The target is the DUF1699 domain-containing protein from Archaea, and the binder is a nanobody. Residues are numbered sequentially along each chain.

Target sequence: MKVFKAKRKEDMIAHIREGFTDAEVYITLRPCIDIVVELLENGPNLATIYCPPSLYKLTSDRVRHALEKVGISLEPMGGGAGRPRVYSENDVVEIRKLQKLGHSITRISKELGIPRRTIYYLLRDEDLGTRQP

Starting nanobody: QVQLVESGGGLVQAGGSLRLSCAASGRPISEYTMAWFRQAPGKEREFVAAVLRSGNIQYADSVKGRFTISRDNAKNTVFLQMNSLKPEDTAVYYCAARSPFNSGGSQGLGVYWGQGTQVTVSS

The two are predicted to dock like this:
């Protein structure tokens, strides 16, 4: 997952314009039209945009509609204004505990605040002996 | 709006080369980010290469140094030159055109796909 962290829109756009091939990105600013346009222009493999829940709630219907038309998901991530977590051994242990209690990946995602796709990667990496964020 | 037709797939021995073409009609390819994706049996579709509207080019790590994407705006065609082919490159290859986000109008958002062309690399 690619992280675009900036205080100013212009700085974030400059980083986005370097280009990226990631399917998932996290941004620390509200998904406005200018940012979304640059993500689409410079991320030919983009499928999902994550942002803090407060900024997700502030995203306009126009932006949401545009993303839907091009098949890109907008999703909240994190406990407010924070950046994506660096996931660790302790996160995997918690996921495994909930799996043993019979919780689905969807339910574990909601309970731990970890995206379903990240849970899949964490469990796959543990099975292969490799850890990646 | 835009229609895409891939060609140039086939059977080739490992180490060989193929050149895929994506002929576009209806709209100029300069208006889109043009990309190649591929899907192997039992796998999800994966990104291969793109030429952005800026002219910048991006490749998946698995094909860097072996594949070259190019476009010919006069012929309205995108190419994928595939060299040093490996059995892992076996897949259906799709051409895609992604329209820009148009904040000023109701026009033109979408992703358009070709039908795909089969590439099979024998060992």
């Amino acid at each position: 997952m690619k992280v675009f962290k900036a205080k100013r829109k212009e700085d974030m756009i400059a980083h986005i314009r370097e280009g990226f091939t990631d399917a998932e990105v996290y941004i620390t600013l509200r998904p406005c039209i200018d940012i979304v346009v640059e993500l689409l222009e410079n991320g030919p493999n983009l499928a999902t945009i994550y942002c803090p829940p407060s900024l997700y709630k502030l995203t306009s219907d126009r932006v949401r509609h545009a993303l839907e038309k091009v098949g890109i998901s907008l999703e909240p991530m994190g406990g407010g204004a924070g950046r994506p977590r660096v996931y660790s051994e302790n996160d995997v242990v918690e996921i495994r505990k909930l799996q043993k209690l019979g919780h689905s990946i969807t339910r574990i995602s909601k309970e731990l605040g970890i995206p379903r796709r990240t849970i899949y990667y964490l469990l796959r990496d543990e099975d292969l002996g490799t850890r990646q964020p | 709006q835009v229609q895409l037709v891939e060609s140039g797939g086939g059977l080739v021995q490992a180490g060989g080369s193929l050149r895929l073409s994506c002929a576009a009609s209806g709209r100029p390819i300069s208006e889109y980010t043009m990309a190649w994706f591929r899907q192997a049996p039992g796998k999800e579709r994966e990104f291969v290469a793109a030429v952005l509207r800026s002219g910048n080019i991006q490749y998946a790590d698995s094909v860097k140094g072996r594949f070259t994407i190019s476009r010919d705006n006069a012929k309205n065609t995108v190419f994928l030159q595939m060299n040093s082919l490996k059995p892992e490159d076996t897949a259906v290859y799709y051409c895609a055109a992604r329209s820009p986000f148009n904040s000023g109008g109701s026009q033109g958002l979408g992703v358009y796909w070709g039908q795909g062309t089969q590439v099979t690399v024998s060992s």

Every structure and every change in binding described here is a model's prediction; none of it was measured.

## Trial 1: L52F

Position 52 sits in the binder's CDR2. What happens if its leucine becomes a larger, aromatic phenylalanine?

Result: L52F is a far poorer predicted binder than the starting design, which remains the best design so far. L52 rests against the target's N42 and P44. With F52 the model settles on no reliable placement, so the new contacts can't be read. The extra bulk may be hard to fit here.

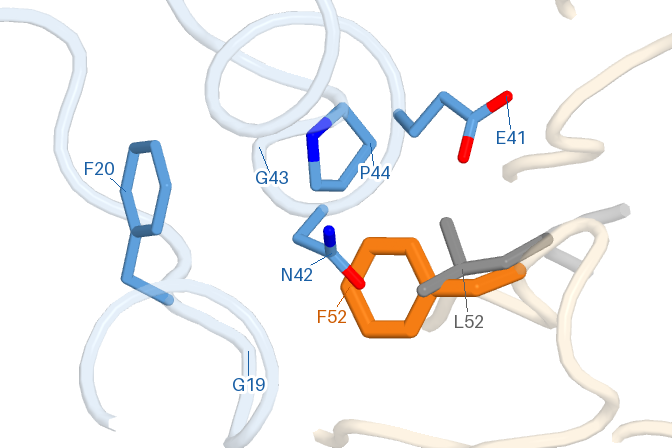
L52F in close-up, with the old side chain in gray, the new one in orange and the target's residues, including E41, N42 and P44, in blue. Each close-up shows one of several predicted models, with close polar atoms joined by dashes; a bond that most other predictions lack is treated as absent in the text.

## Trial 2: A50M + R53H

Two CDR2 swaps come together: a small alanine becomes a long methionine, and a charged arginine becomes histidine. Does the surface accept both?

Result: the modelled interface deteriorates badly, and the starting design is kept. Before the swaps, A50 touches the target's P44, while R53 lies along E41 and forms a salt bridge with it. Afterwards the model gives no dependable pose. Histidine is a weaker partner for a negative charge than arginine, which may contribute, but the pair can't be separated.

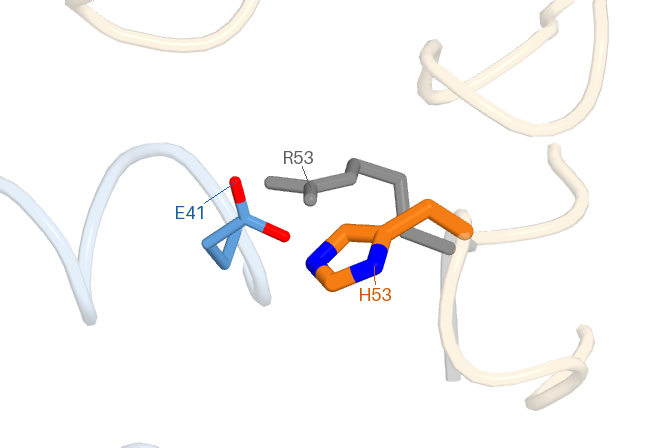
R53H beside the target's E41, with the variant laid onto the earlier design's pose.

## Trial 3: N56K

Also in CDR2, N56 is polar but uncharged. Would a longer, positively charged lysine change anything?

Result: N56K is predicted to be harmless, ranking about level with the starting design, which stays in place. N56 only grazes the target's R17. K56 reaches further and hydrogen-bonds to the backbone of E18. A hydrogen bond at an exposed edge may add little, because both partners give up water to form it.

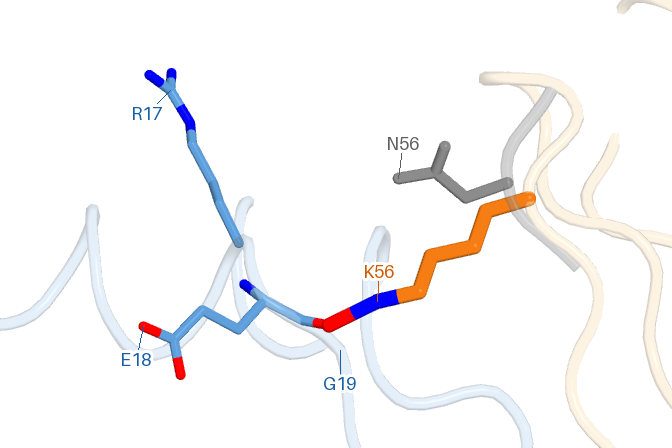
N56K near the target's R17, E18 and G19.

## Trial 4: L52G

Back at position 52, what if the side chain is removed altogether, leaving glycine?

Result: L52G ranks far worse, so the starting design carries on. Glycine has no side chain to replace leucine's contacts with the target's N42 and P44, and the model finds no trustworthy pose. Losing that contact, along with glycine's added flexibility, is a plausible reason.

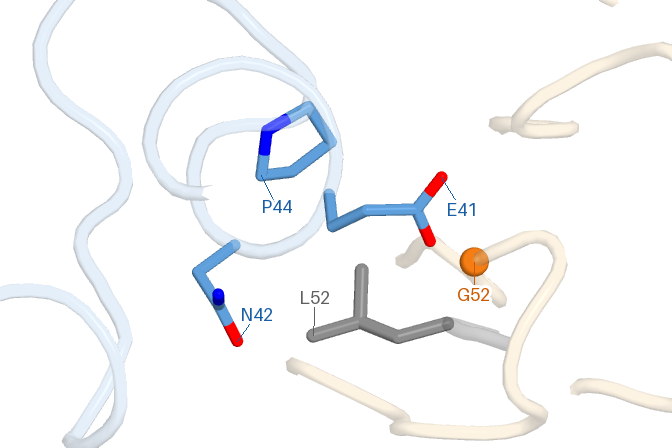
L52G near the target's E41, N42 and P44.

## Trial 5: S103D + G110T

Both swaps are in the long CDR3 loop. One adds a negative charge, the other gives a glycine a side chain. Do they help?

Result: this design is expected to be a weaker binder, and the starting design is retained. S103 lies at the fringe of the target's R62, and G110 skims K69 and V70. An aspartate near an arginine sounds favorable on charge alone, yet no reliable pose emerges. The contacts don't show which swap is responsible.

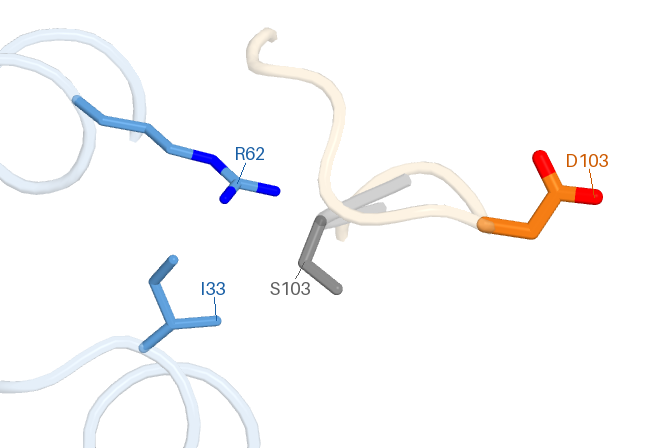
S103D near the target's I33 and R62, with the variant laid onto the earlier design's pose.

## Trial 6: T33A + F101P

Here T33 in CDR1 is trimmed to alanine, and F101 in CDR3 becomes proline. Can the interface do without that aromatic ring?

Result: the pair is predicted to be very harmful, and the starting design stands. F101 sits against the target's I33, V37 and A66, a greasy patch, while T33 makes only slight contact with E41 and P44. The variant has no dependable pose. Proline offers much less hydrophobic surface and stiffens the loop, which may matter, though T33A was changed too.

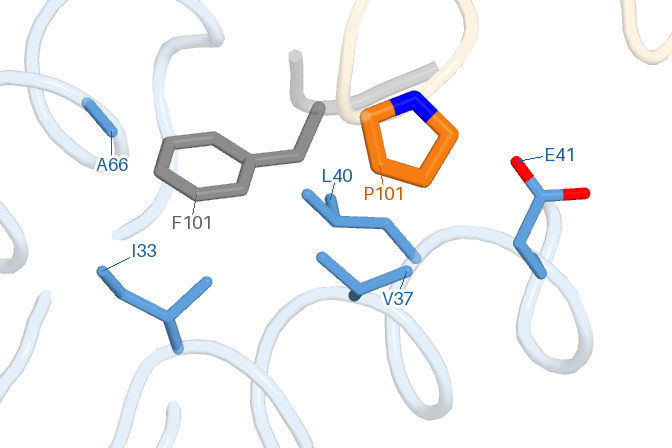
F101P near the target's I33, V37, L40, E41 and A66, with the variant laid onto the earlier design's pose.

## Trial 7: G110E

G110 in CDR3 lies near a target lysine. Would a glutamate, with its opposite charge, be welcome?

Result: G110E ranks worse, leaving the starting design as the best so far. G110 brushes the target's K69 and V70, and the model can't place E110 with confidence. Any attraction to K69 evidently isn't enough in the prediction. A side chain where glycine had none may simply take up too much room.

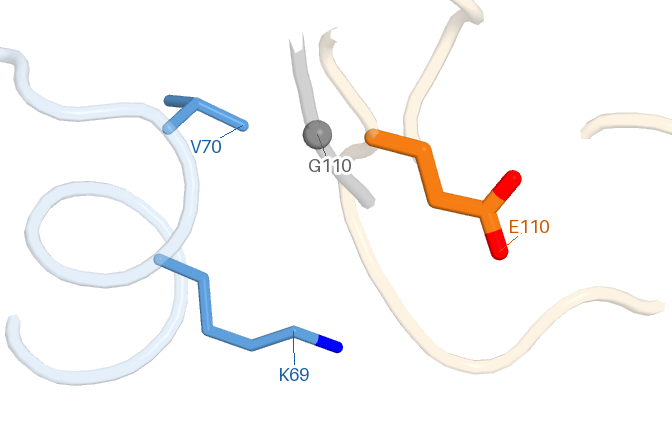
G110E near the target's K69 and V70.

## Trial 8: N56K + Q58F

The lysine of trial 3 returns, now joined by a second CDR2 swap that turns polar Q58 into phenylalanine. Does the combination behave differently?

Result: it is a far better predicted binder and becomes the best design so far. Q58 touches the target's G19, T21 and P44 and hydrogen-bonds to the backbone of N42. F58 gives up that bond but stays against G19 and T21, while K56 bonds to the backbone of R17 and E18. Since N56K alone changed nothing, the gain depends on Q58F, perhaps because an aromatic ring suits this surface better than a polar chain.

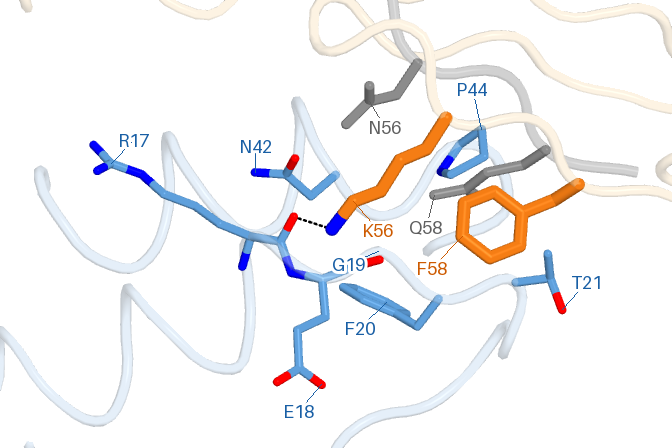
Q58F and N56K near the target's R17, E18, G19, T21, N42 and P44.

## Trial 9: L52I + R53N

Two neighbors in CDR2 change: leucine to the similarly greasy isoleucine, and arginine to uncharged asparagine. Is this a gentle edit?

Result: the modelled interface deteriorates, and the trial 8 design is kept. L52 loses its hold on the target's N42 and P44, R53 loses its salt bridge with E41, and both replacements only skim E41. The binder also shifts, bringing F58 onto P44 and F101 onto V36 and L40. The missing charge pair is a likely cost, but the swaps aren't separated.

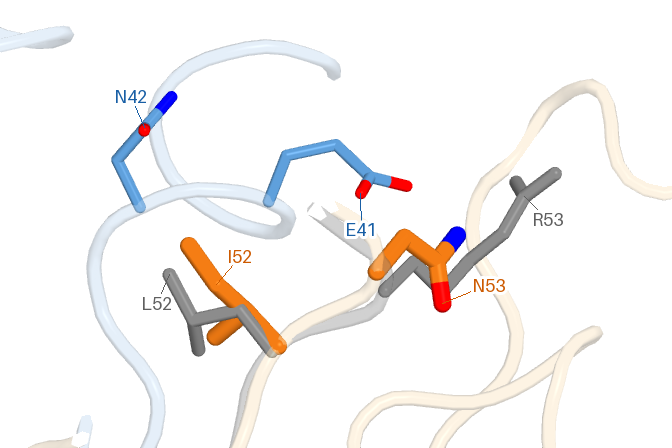
L52I and R53N near the target's E41 and N42, with the old binder laid onto the new pose.

## Trial 10: A50W + R98H

A large tryptophan replaces A50 in CDR2, and histidine replaces R98 in CDR3. Can the interface absorb both?

Result: this design ranks far worse, so the trial 8 design continues. A50 touches the target's P44. R98 also meets P44 and hydrogen-bonds to the backbone of P44 and L46. No reliable pose remains to show what replaces these contacts. Tryptophan's bulk and histidine's shorter reach are both possible causes.

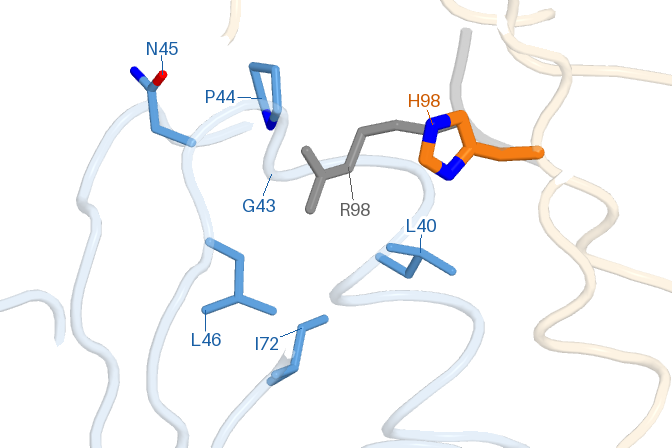
R98H near the target's L40, G43, P44, N45, L46 and I72.

## Trial 11: R98K + L109F

In CDR3, one positive residue replaces another at 98, while L109 becomes aromatic. What is the net effect?

Result: the pair is a poorer predicted binder, and the trial 8 design remains. K98 keeps a hydrogen bond to the backbone of the target's P44 but loses the one to L46. F109, meanwhile, adds V37 and L40 to the A66 and V70 that L109 already touched. The broader greasy contact doesn't make up the difference, which may reflect lysine having fewer hydrogen-bonding groups than arginine.

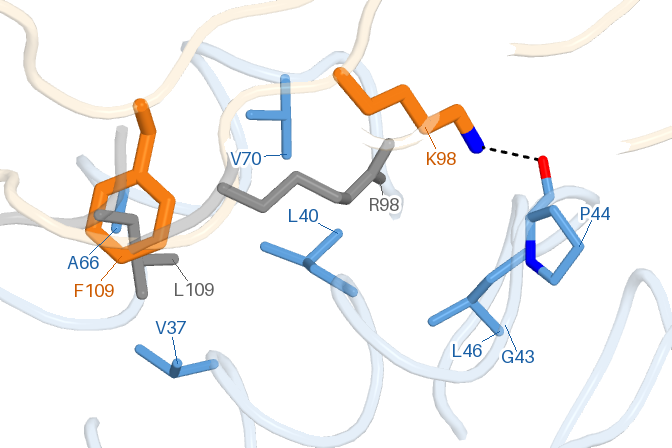
L109F and R98K near the target's V37, L40, P44, L46, A66 and V70.

## Trial 12: F58Y + S106K

Tyrosine is phenylalanine plus a hydroxyl. What if it takes over at 58 in CDR2, while S106 in CDR3 becomes lysine?

Result: the combination is predicted to be very harmful, and the trial 8 design holds its place. Y58 still rests on the target's G19 and T21, and neither S106 nor K106 has a steady target contact. Elsewhere, the binder's F37 loses N45 and L52 loses N42, while R98 gains a bond to the backbone of G43. These modest changes don't explain so large a drop.

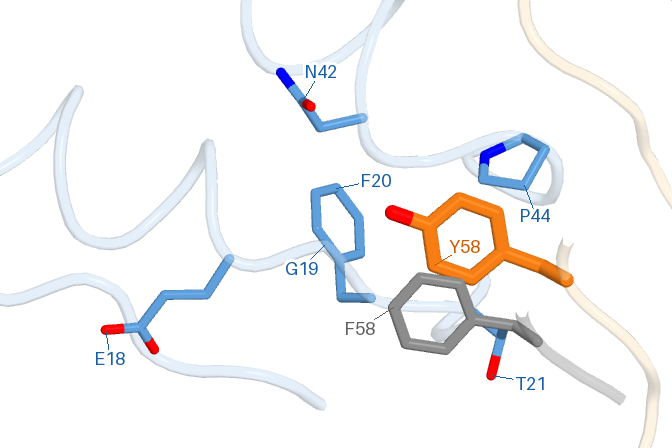
F58Y near the target's E18, G19, T21, N42 and P44.

## Trial 13: F58N

What if position 58 becomes a short, polar asparagine?

Result: F58N is expected to be a far weaker binder, and the trial 8 design is kept. The ring that rested on the target's G19 and T21 is gone, and the model no longer finds a dependable pose. Asparagine is smaller and polar, so it probably can't replace that hydrophobic contact.

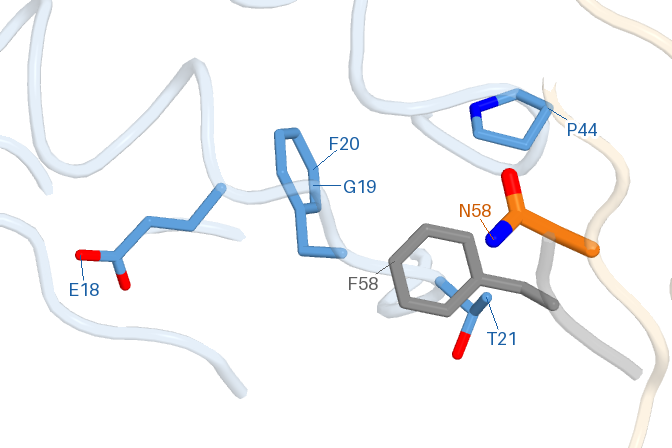
F58N near the target's E18, G19, F20, T21 and P44.

## Trial 14: L52N

The same residue type now goes to position 52, replacing leucine. Does a polar side chain suit this spot?

Result: L52N ranks better and becomes the best design so far. L52 leans on the target's N42 and P44, whereas N52 hydrogen-bonds to the backbone of E41. F58 now reaches N42 and P44, and F101 reaches V36. In exchange, T33 loses its bond to E41's backbone, and R98 loses its contacts with P44. A compact polar side chain that can bond to exposed backbone seems to fit here.

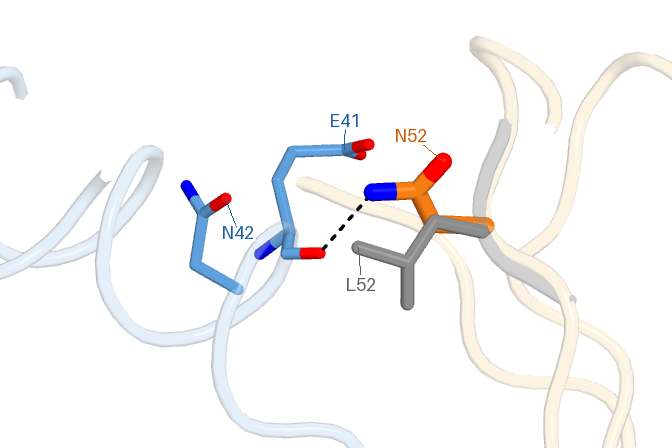
L52N near the target's E41 and N42, with the old binder laid onto the new pose.

## Trial 15: F58L

Leucine is greasy like phenylalanine but has no ring. Is greasiness enough at 58?

Result: F58L is a poorer predicted binder, so the trial 14 design stays. L58 keeps the target's G19, T21 and P44 but loses N42, even as R98 gains a bond to the backbone of G43. The flat aromatic ring probably covers more of this surface than leucine can.

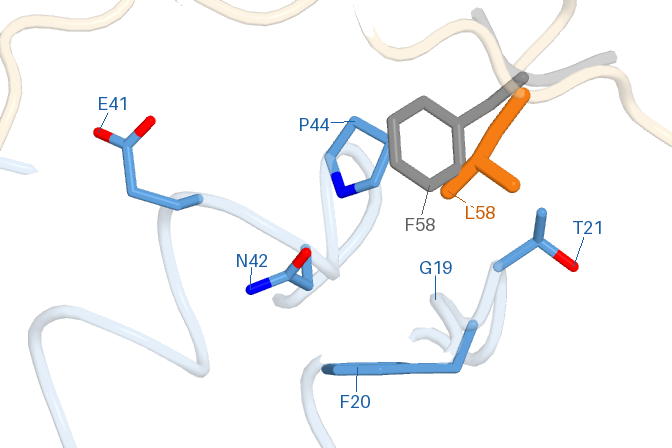
F58L near the target's G19, T21, N42 and P44.

## Trial 16: R98E

What if the charge at position 98 in CDR3 is reversed?

Result: the modelled interface deteriorates sharply, and the trial 14 design is retained. R98 lies against the target's L40 and hydrogen-bonds to the backbone of L46. E98 loses that bond and merely skims L40 and V70. Glutamate is shorter and negatively charged, so it likely can't stand in for arginine.

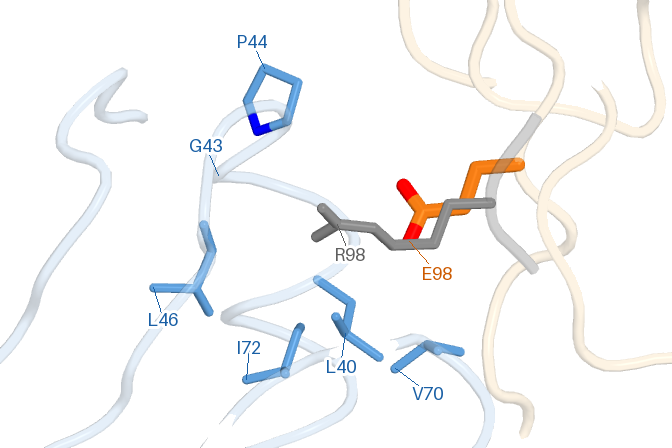
R98E near the target's L40, G43, P44, L46 and V70.

## Trial 17: T33V + L109F

L109F returns without the change at 98, now paired with a CDR1 swap from threonine to the greasier valine. How does it fare?

Result: this design ranks better and replaces the trial 14 design as the best so far. T33 grazes the target's L40, E41 and P44, while V33 sits firmly on E41. L109 touches K69 and V70; F109 adds I33, V37, L40 and A66. F101 gives up I33, V36 and L40, so F109 appears to take over much of that patch. The two swaps aren't tested apart.

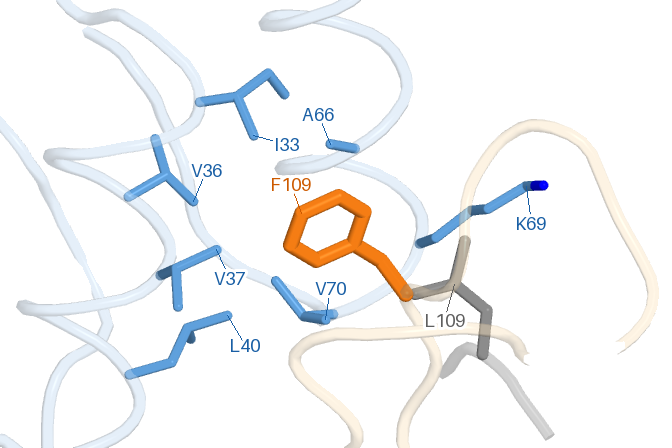
L109F near the target's I33, V36, V37, L40, A66, K69 and V70.

The overall best design is that of trial 17, predicted to bind far better than the start. It carries T33V, L52N, N56K, Q58F and L109F.

Final nanobody: QVQLVESGGGLVQAGGSLRLSCAASGRPISEYVMAWFRQAPGKEREFVAAVNRSGKIFYADSVKGRFTISRDNAKNTVFLQMNSLKPEDTAVYYCAARSPFNSGGSQGFGVYWGQGTQVTVSS

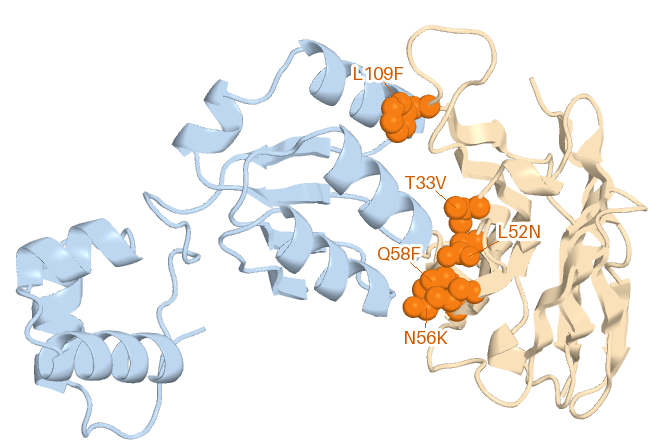
The whole final complex, with the target in pale blue, the binder in pale orange and the side chains that differ from the start as orange spheres.

## What this target wants from a binder

The predictions favor a phenylalanine at 58, set against the target's G19, T21, N42 and P44. Leucine and asparagine each do worse there, and tyrosine fails in a pair. Position 52 favors asparagine, bonded to E41's backbone; phenylalanine and glycine fare far worse.

A second greasy contact comes from F109, over the target's I33, V37, L40, A66 and V70. Its benefit is less certain, because it ranks better beside T33V but worse beside R98K.

Arginine is the favored choice at 98, where glutamate is clearly harmful; lysine and histidine were tried only in losing pairs. Keeping R53 opposite the target's E41 also looks wise, though its replacements were never tested alone. K56 is harmless by itself.

What to avoid is bulk at 50, where both larger residues belonged to failing pairs, and a side chain at 110, where glutamate alone ranks worse.